# Reading a Nanobody Interface on a DUF3168 Protein

## The starting design and how it sits

The target is a DUF3168 domain-containing protein from Actinomycetes, and the binder is a nanobody, a single antibody domain that grips mainly with three loops, CDR1, CDR2 and CDR3. Everything here is computed: no binder was made or tested, so structures and effects on binding alike are predictions. Residues are numbered sequentially along each chain, not by an antibody scheme.

Target sequence: MRAHMEAVKALLAPLGRDVWFIDVPEGRPIAYPYIILWSSTGRMISETLCGTQSDLDDLLGVTCVGVSPEAVWSVSSLVRAALIDKHPQVDGRYVAELRLYDSQNVQADGDVTLPNSNRHPYFGVDLYSLRSTPA

Starting binder sequence: QVQLVESGGGLVQAGGSLRLSCAASGFISGLAFMHWYRQAPGKEREWVAAIYRGGDRTHYADSVKGRFTISRDNAKNTVYLQMNSLKPEDTAVYYCNVFRVEGAPRRSDYWGQGTQVTVSS

Backbone model:
Amino acid sequence: MRAHMEAVKALLAPLGRDVWFIDVPEGRPIAYPYIILWSSTGRMISETLCGTQSDLDDLLGVTCVGVSPEAVWSVSSLVRAALIDKHPQVDGRYVAELRLYDSQNVQADGDVTLPNSNRHPYFGVDLYSLRSTPA
Amino acid sequence: QVQLVESGGGLVQAGGSLRLSCAASGFISGLAFMHWYRQAPGKEREWVAAIYRGGDRTHYADSVKGRFTISRDNAKNTVYLQMNSLKPEDTAVYYCNVFRVEGAPRRSDYWGQGTQVTVSS
Repeated sequence: MRAHMEAVKALLAPLGRDVWFIDVPEGRPIAYPYIILWSSTGRMISETLCGTQSDLDDLLGVTCVGVSPEAVWSVSSLVRAALIDKHPQVDGRYVAELRLYDSQNVQADGDVTLPNSNRHPYFGVDLYSLRSTPA
Repeated sequence: QVQLVESGGGLVQAGGSLRLSCAASGFISGLAFMHWYRQAPGKEREWVAAIYRGGDRTHYADSVKGRFTISRDNAKNTVYLQMNSLKPEDTAVYYCNVFRVEGAPRRSDYWGQGTQVTVSS
């Protein structure tokens, strides 16, 4: 799983935005907009721990976070353009093209307040089909 | 705030069946994933099965494929685990878990208290 997540992050690199796995690192200023990658099983395990010889069939979660709904829509459009129909590159594996499976409308994050503000950031979620077999 | 309550555990003979339920209260996004985990005495908690709340995607650990079936009833906010052909190795406390309750940009896990399953030979 980790190599697949790194390959997806590599596809997003040209966007120039922070991409984190599962959570934003603690103790850092947050740079908006940013992107969170996560797995439908909630596990981020090294492929060396899980073995690289098995098939992978999972849903990849992509959460885009911005200071406004418009910022989220803008970055999520760029993420979709970077991911849809693309093959993440993982050594020794055939990875099928990413396909958008489901999505959630943009909503406010009521648990967080922007610095020096009463306003909340916003986020949207896309789920992609992630399938991979040994080459 | 999400609360999860498991039920349906008990003592059963090898080869038997049990059905576990996990009733959730509070808001859960249609994009959330509901899971069953189990923990045998002296072992680490292991993942058993997952279901996508918004669709028909299910996933199973190899050790339970073909014997266990995860299902959901969104109207009742409940997830089930039908366990067939039970083995003594399936003896554990079974836990319900919800991950990414709203798809929020942070780890957001809720766990139930667990229900004991004991499979006798």

In the model, the nanobody lies across several target strands and the loops beside them. From CDR1, binder L31 and F33 rest on a greasy patch that includes target L59, V125 and L127. From CDR2, binder Y52 covers target L59 and Y101 and hydrogen-bonds to target D102, while binder R57 forms a salt bridge with target D57. From CDR3, binder F99 lies against target W38, binder P105 touches target V65 and F123, and binder R106 pairs with the acidic target residues D109 and D111.

Each question below changes one or two binder residues in the parent sequence, the best design so far. Try to guess the outcome before reading the result.

## CDR2 and the edges of CDR3

Variant 1: R57Y replaces a long, positively charged side chain in CDR2 with an aromatic one carrying a hydroxyl. What happens?

Result: the variant outperforms the starting design in silico, and R57Y joins the parent sequence. R57 had a salt bridge with target D57, a hydrogen bond to the backbone of D58, and contact with L59 and Y101. Y57 gives up the salt bridge but hydrogen-bonds to the backbone of D57, lies over D57, D58 and L59, and adds a bond from its own backbone to Y101. Elsewhere, binder D109 now forms a salt bridge with target R43. A likely reason is that tyrosine combines aromatic surface with a polar group.

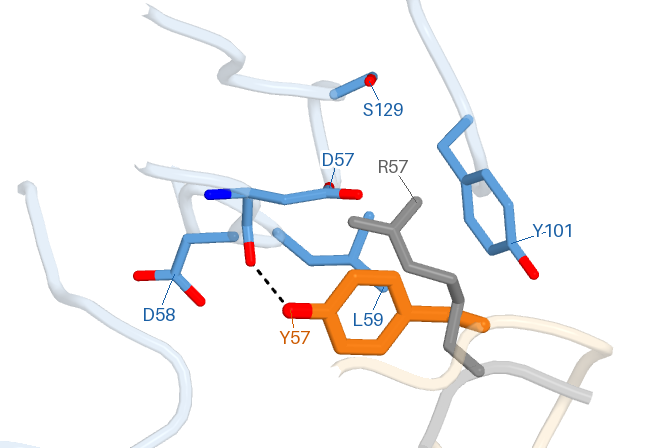
Close-up of R57Y with target residues D57, D58, L59 and Y101; the old side chain is gray, the new one orange and the target blue. Here and below, any dashes link polar atoms that lie close in one sampled model; the text counts only contacts that most of the models share.

Variant 2: D109Q turns an acidic residue near the end of CDR3 into a neutral one of similar polarity. Does predicted affinity rise or fall?

Result: it falls, and the parent sequence is unchanged. Binder D109 had paired with target R43; Q109 only grazes target G42, and binder H35 loses its contact with S40. The missing negative charge probably matters, since glutamine cannot form a salt bridge with arginine.

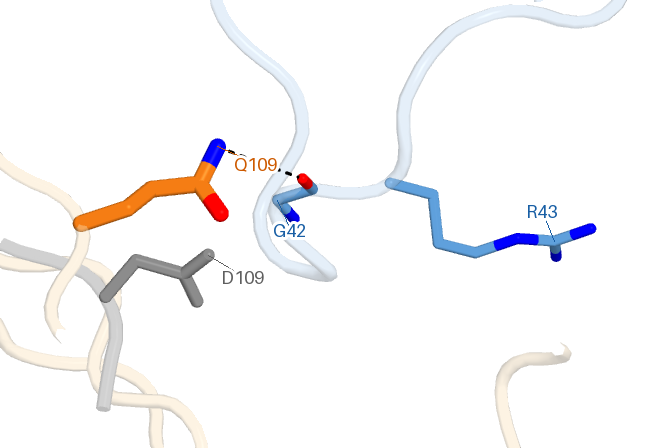
Close-up of D109Q with target residues G42 and R43.

Variant 3: V101L enlarges a nonpolar CDR3 side chain. Is bigger better?

Result: the variant performs about level with the parent sequence in silico, so the mutation is not carried forward. V101 rests on target W38; L101 does too, and also reaches V125. Both residues are nonpolar, which may be why the model hardly separates them.

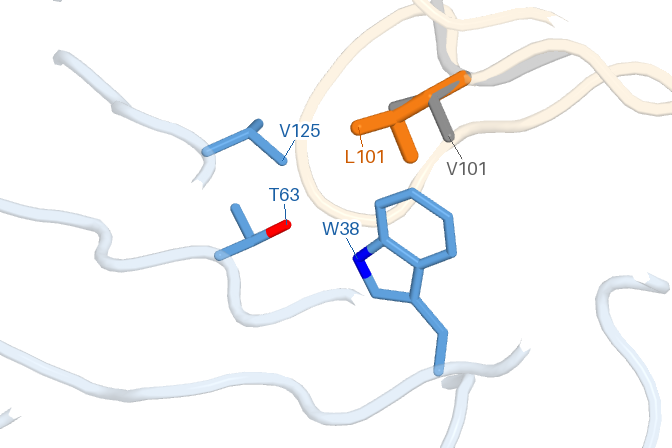
Close-up of V101L with target residues W38, T63 and V125.

Variant 4: D109E keeps the negative charge at position 109 but lengthens the side chain. Is charge enough?

Result: the variant underperforms the parent sequence in silico and is set aside. E109 holds no lasting contact with the target, so the salt bridge to R43 disappears. The modelled position of the binder also moves: R100 and P105 gain contacts, while H35, D56 and F99 lose some. Side-chain length seems to count here as well as charge.

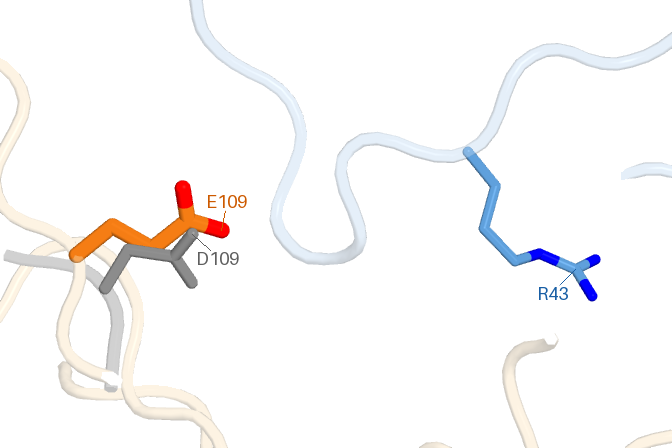
Close-up of D109E with target residue R43.

## The CDR2 tyrosines and the CDR1 tip

Variant 5: Y52S and Y57F together alter two CDR2 tyrosines, one cut down to serine, the other stripped only of its hydroxyl. How much does this cost?

Result: predicted affinity falls by a large margin, and the parent sequence stands. Y52 had covered target L59, Y101, D102 and L127 and hydrogen-bonded to D102; S52 merely brushes Y101. F57 keeps L59 but loses the hydrogen bonds to D57 and Y101, and the binder shifts in the model. Lost aromatic surface and lost hydroxyls could both contribute, but the pair cannot be separated.

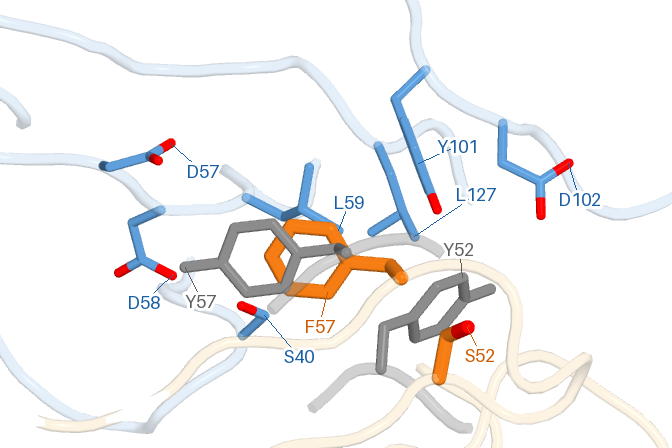
Close-up of Y57F and Y52S with target residues including D57, L59, Y101, D102 and L127.

Variant 6: L31E places a negative charge at the CDR1 tip. Can the target accommodate it?

Result: the variant underperforms in silico and is not kept. L31 touched target Q104, V125 and L127; E31 keeps Q104, with a bond from its own backbone, but leaves V125 and L127. The binder's position moves, and Y52 and Y57 each lose a contact. A charged side chain is probably a poor partner for these nonpolar residues.

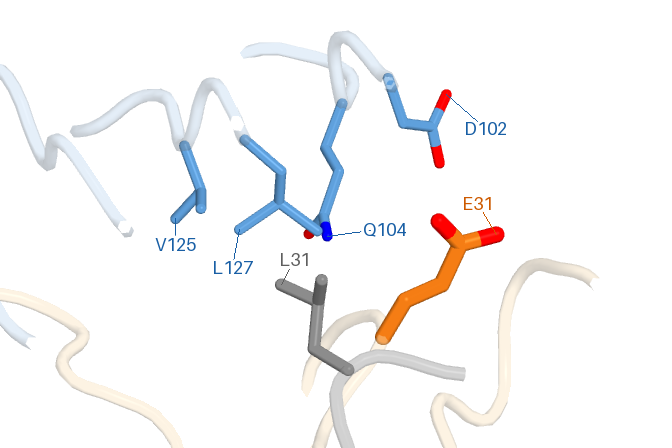
Close-up of L31E with target residues D102, Q104, V125 and L127.

## Across CDR3 and CDR1

Variant 7: F99I exchanges an aromatic CDR3 residue for a smaller, still nonpolar one. Is the ring needed?

Result: there is little to choose between the variant and the parent sequence in predicted affinity, and F99 stays. F99 lies against target W38, S40, T41 and G42, whereas I99 keeps only T41. Binder Y57 gains contact with Y101, which may offset part of that loss.

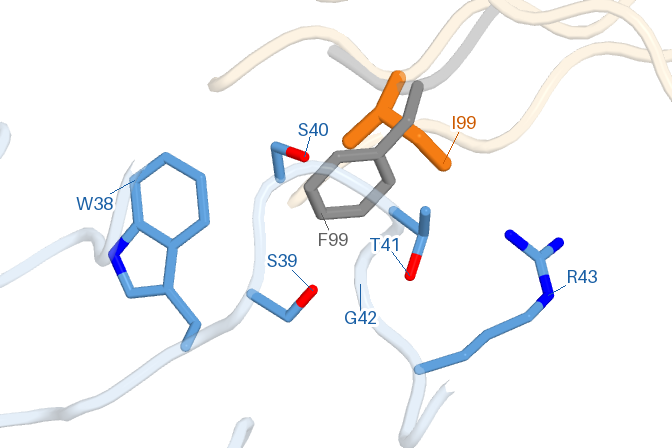
Close-up of F99I with target residues including W38, S40, T41 and G42.

Variant 8: L31P returns to the CDR1 tip with a compact, nonpolar residue. Does it matter?

Result: hardly at all; predicted affinity is about the same, and L31 remains. P31 touches the same three target residues as L31: Q104, V125 and L127. Keeping the side chain nonpolar may be what preserves the fit.

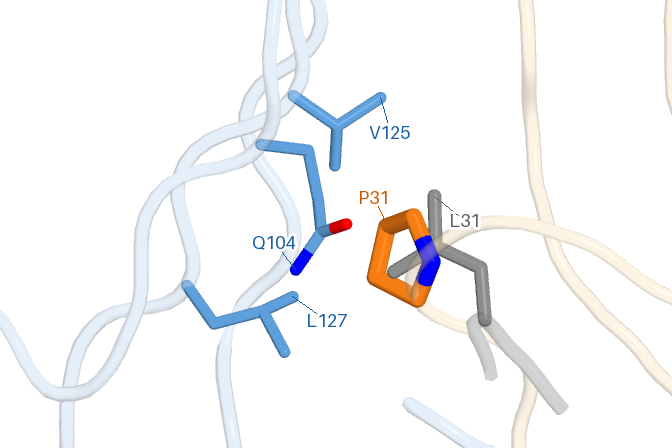
Close-up of L31P with target residues Q104, V125 and L127.

Variant 9: P105S swaps a nonpolar CDR3 residue for a small polar one. Gain or loss?

Result: a gain. The variant outperforms its parent in silico, and P105S joins R57Y in the parent sequence. P105 had rested on target V24; S105 makes only light contact with D23, V24, Y34, I36 and D109, while its neighbor A104 now touches target D109. These modest changes do not fully explain the improvement.

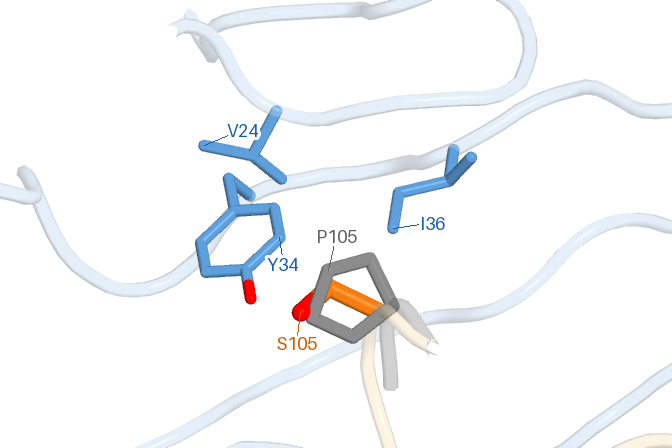
Close-up of P105S with target residues V24, Y34 and I36.

Variant 10: N97A trims a polar side chain at the start of CDR3. Is this a minor change?

Result: no, predicted affinity falls steeply, and N97 is retained. N97 itself had only slight contact with target R43, and A97 has none that lasts. The larger visible loss is nearby: binder D109 no longer forms its salt bridge with R43. Asparagine may help that region hold together, but the contacts alone do not account for so large a drop.

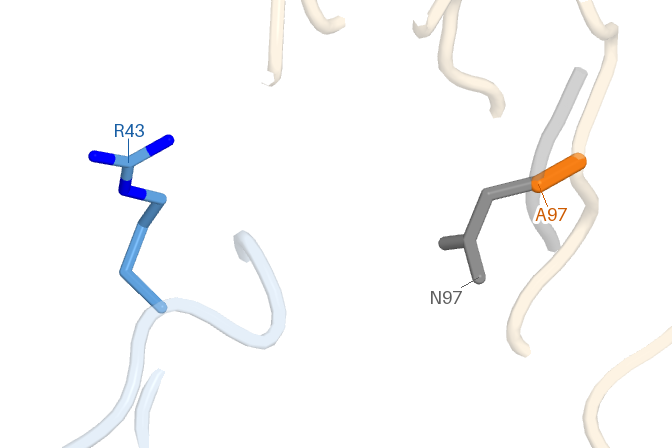
Close-up of N97A with target residue R43.

Variant 11: F99D puts an acidic side chain where the CDR3 aromatic sits. What follows?

Result: the variant underperforms the parent sequence in silico, which keeps F99. D99 only skims target S40, losing W38, T41 and G42. H35, A104 and R107 each lose a contact too. A small, charged residue is a plausible mismatch beside the large nonpolar face of W38.

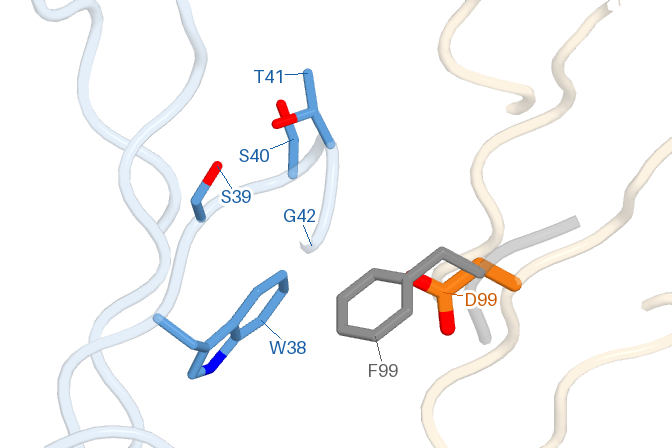
Close-up of F99D with target residues including W38, S40, T41 and G42.

## CDR2 and CDR1, each alongside G103

Variant 12: Y57H and G103I pair a new ring at position 57 with a bulky nonpolar residue in CDR3. Does the pair help?

Result: it underperforms by a wide margin in silico, and neither mutation is kept. H57 retains target L59 but loses the hydrogen bonds to D57 and Y101. I103 makes only faint contact with V65 and D109, and the binder's modelled position changes. Histidine may not replace what tyrosine offers, though G103I could share the blame.

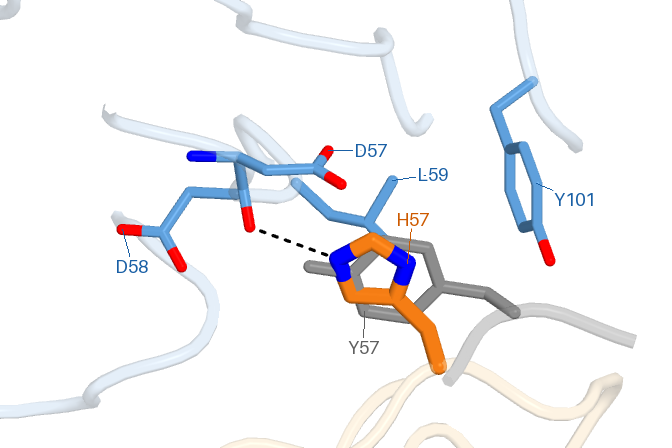
Close-up of Y57H with target residues D57, D58, L59 and Y101.

Variant 13: F33I and G103K remove an aromatic ring from CDR1 and add a positive charge to CDR3. Can one make up for the other?

Result: not in the model; predicted affinity drops sharply, and the parent sequence holds. K103 does gain salt bridges with target D109 and D111. But I33 keeps only W38 and S40, losing L59 and L127, and the binder moves, costing D56 and Y57 their backbone bonds to Y101. New charge pairs evidently do not guarantee a better prediction, and the two mutations' effects remain entangled.

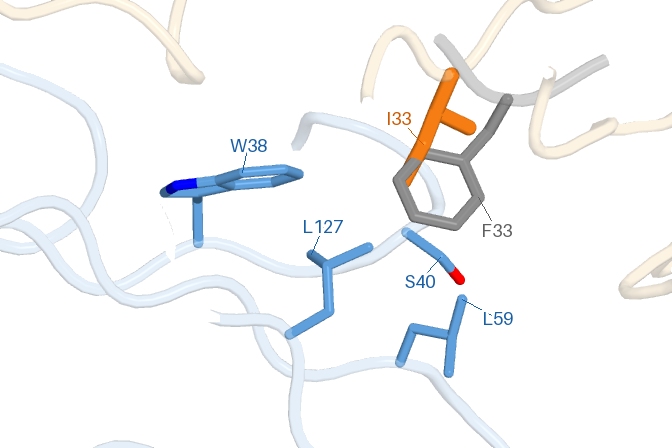
Close-up of F33I with target residues W38, S40, L59 and L127.

## The CDR1 tip, H35 and position 107

Variant 14: L31I and R107F combine a subtle CDR1 reshaping with the replacement of a charged CDR3 residue by an aromatic one. Which way does it go?

Result: predicted affinity rises, and both mutations enter the parent sequence beside R57Y and P105S. I31 keeps target Q104 and V125 but drops L127. R107 had hydrogen-bonded to the backbone of I22 and touched W38; F107 rests on both residues. Nonpolar F107 may suit I22 and W38 better, but the gain belongs to the pair.

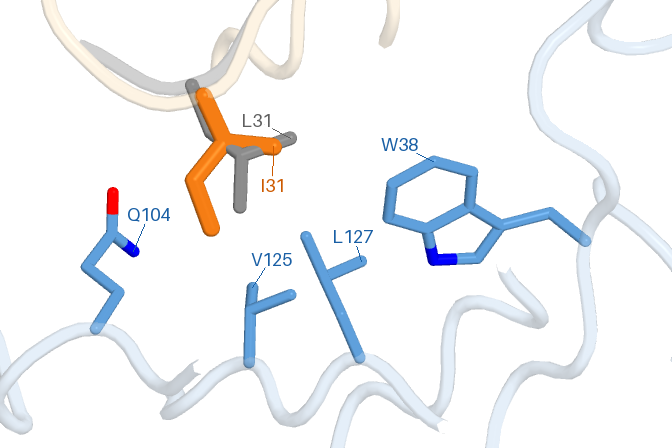
Close-up of L31I with target residues W38, Q104, V125 and L127.

Variant 15: F107Y adds just a hydroxyl to the new ring. Does it help?

Result: the variant underperforms its parent in silico, so F107 stays. Y107 keeps I22 and W38 and even gains a hydrogen bond to the backbone of I22. The losses lie elsewhere: H35 gives up its hydrogen bond to S40, and F99 loses T41 and G42. The added polarity may disturb this nonpolar spot, an effect the local contacts do not show.

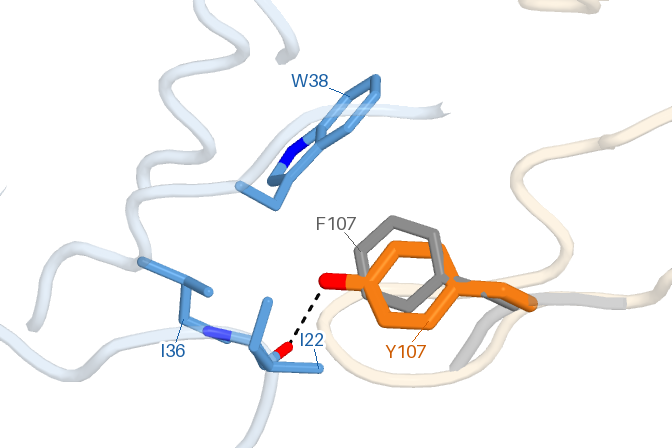
Close-up of F107Y with target residues I22, I36 and W38.

Variant 16: H35Y and F107L change a CDR1 residue and the CDR3 aromatic together. What is the result?

Result: predicted affinity falls far below that of the parent sequence, and neither mutation is adopted. Y35 keeps the hydrogen bond to the backbone of S40 but trades contact with S40 and T41 for M44. L107 still touches I22 and W38, while F99 loses T41 and S105 loses I36. The larger Y35 may fit less well, but the pair does not reveal which mutation does the harm.

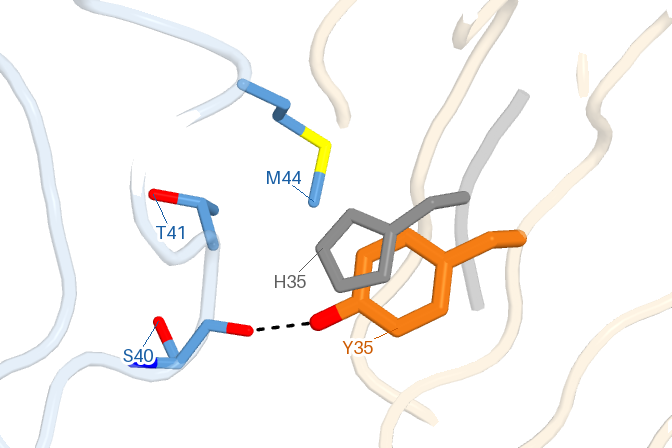
Close-up of H35Y with target residues S40, T41 and M44.

The best design overall is therefore the one from variant 14, carrying L31I, R57Y, P105S and R107F. It far outperforms the starting design in silico.

Final binder sequence: QVQLVESGGGLVQAGGSLRLSCAASGFISGIAFMHWYRQAPGKEREWVAAIYRGGDYTHYADSVKGRFTISRDNAKNTVYLQMNSLKPEDTAVYYCNVFRVEGASRFSDYWGQGTQVTVSS

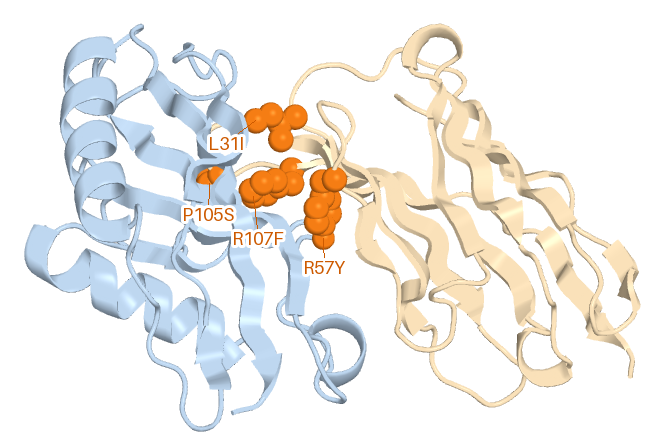
The whole final complex, with the target pale blue, the binder pale orange and the side chains that differ from the start shown as orange spheres.

## What this target wants from a binder

The predictions favor tyrosine at binder position 57, over target D57, D58, L59 and Y101. It beats arginine there, and phenylalanine and histidine both appear in much weaker variants, though always with a second mutation. Y52 and F33 also look worth keeping, with the same caution.

At position 31, beside target Q104 and V125, nonpolar side chains are favored: leucine and proline score alike, isoleucine belongs to an improved pair, and glutamate does worse. Position 99, near W38, tolerates phenylalanine or isoleucine but not aspartate. Position 101 accepts valine or leucine.

At position 107, against I22 and W38, phenylalanine is the favored choice. Tyrosine is worse, while the evidence on arginine and leucine comes from paired changes.

Aspartate at position 109 suits target R43, and neither glutamine nor glutamate replaces it. N97 should stay, and serine is preferred to proline at 105, though the contacts explain neither preference well. R106 faces the acidic target residues D109 and D111, a sensible charge match that no variant tests.

Above all, the predictions advise against putting acidic groups on the nonpolar patches, trimming the CDR2 tyrosines, or counting on a new salt bridge to rescue a disturbed fit.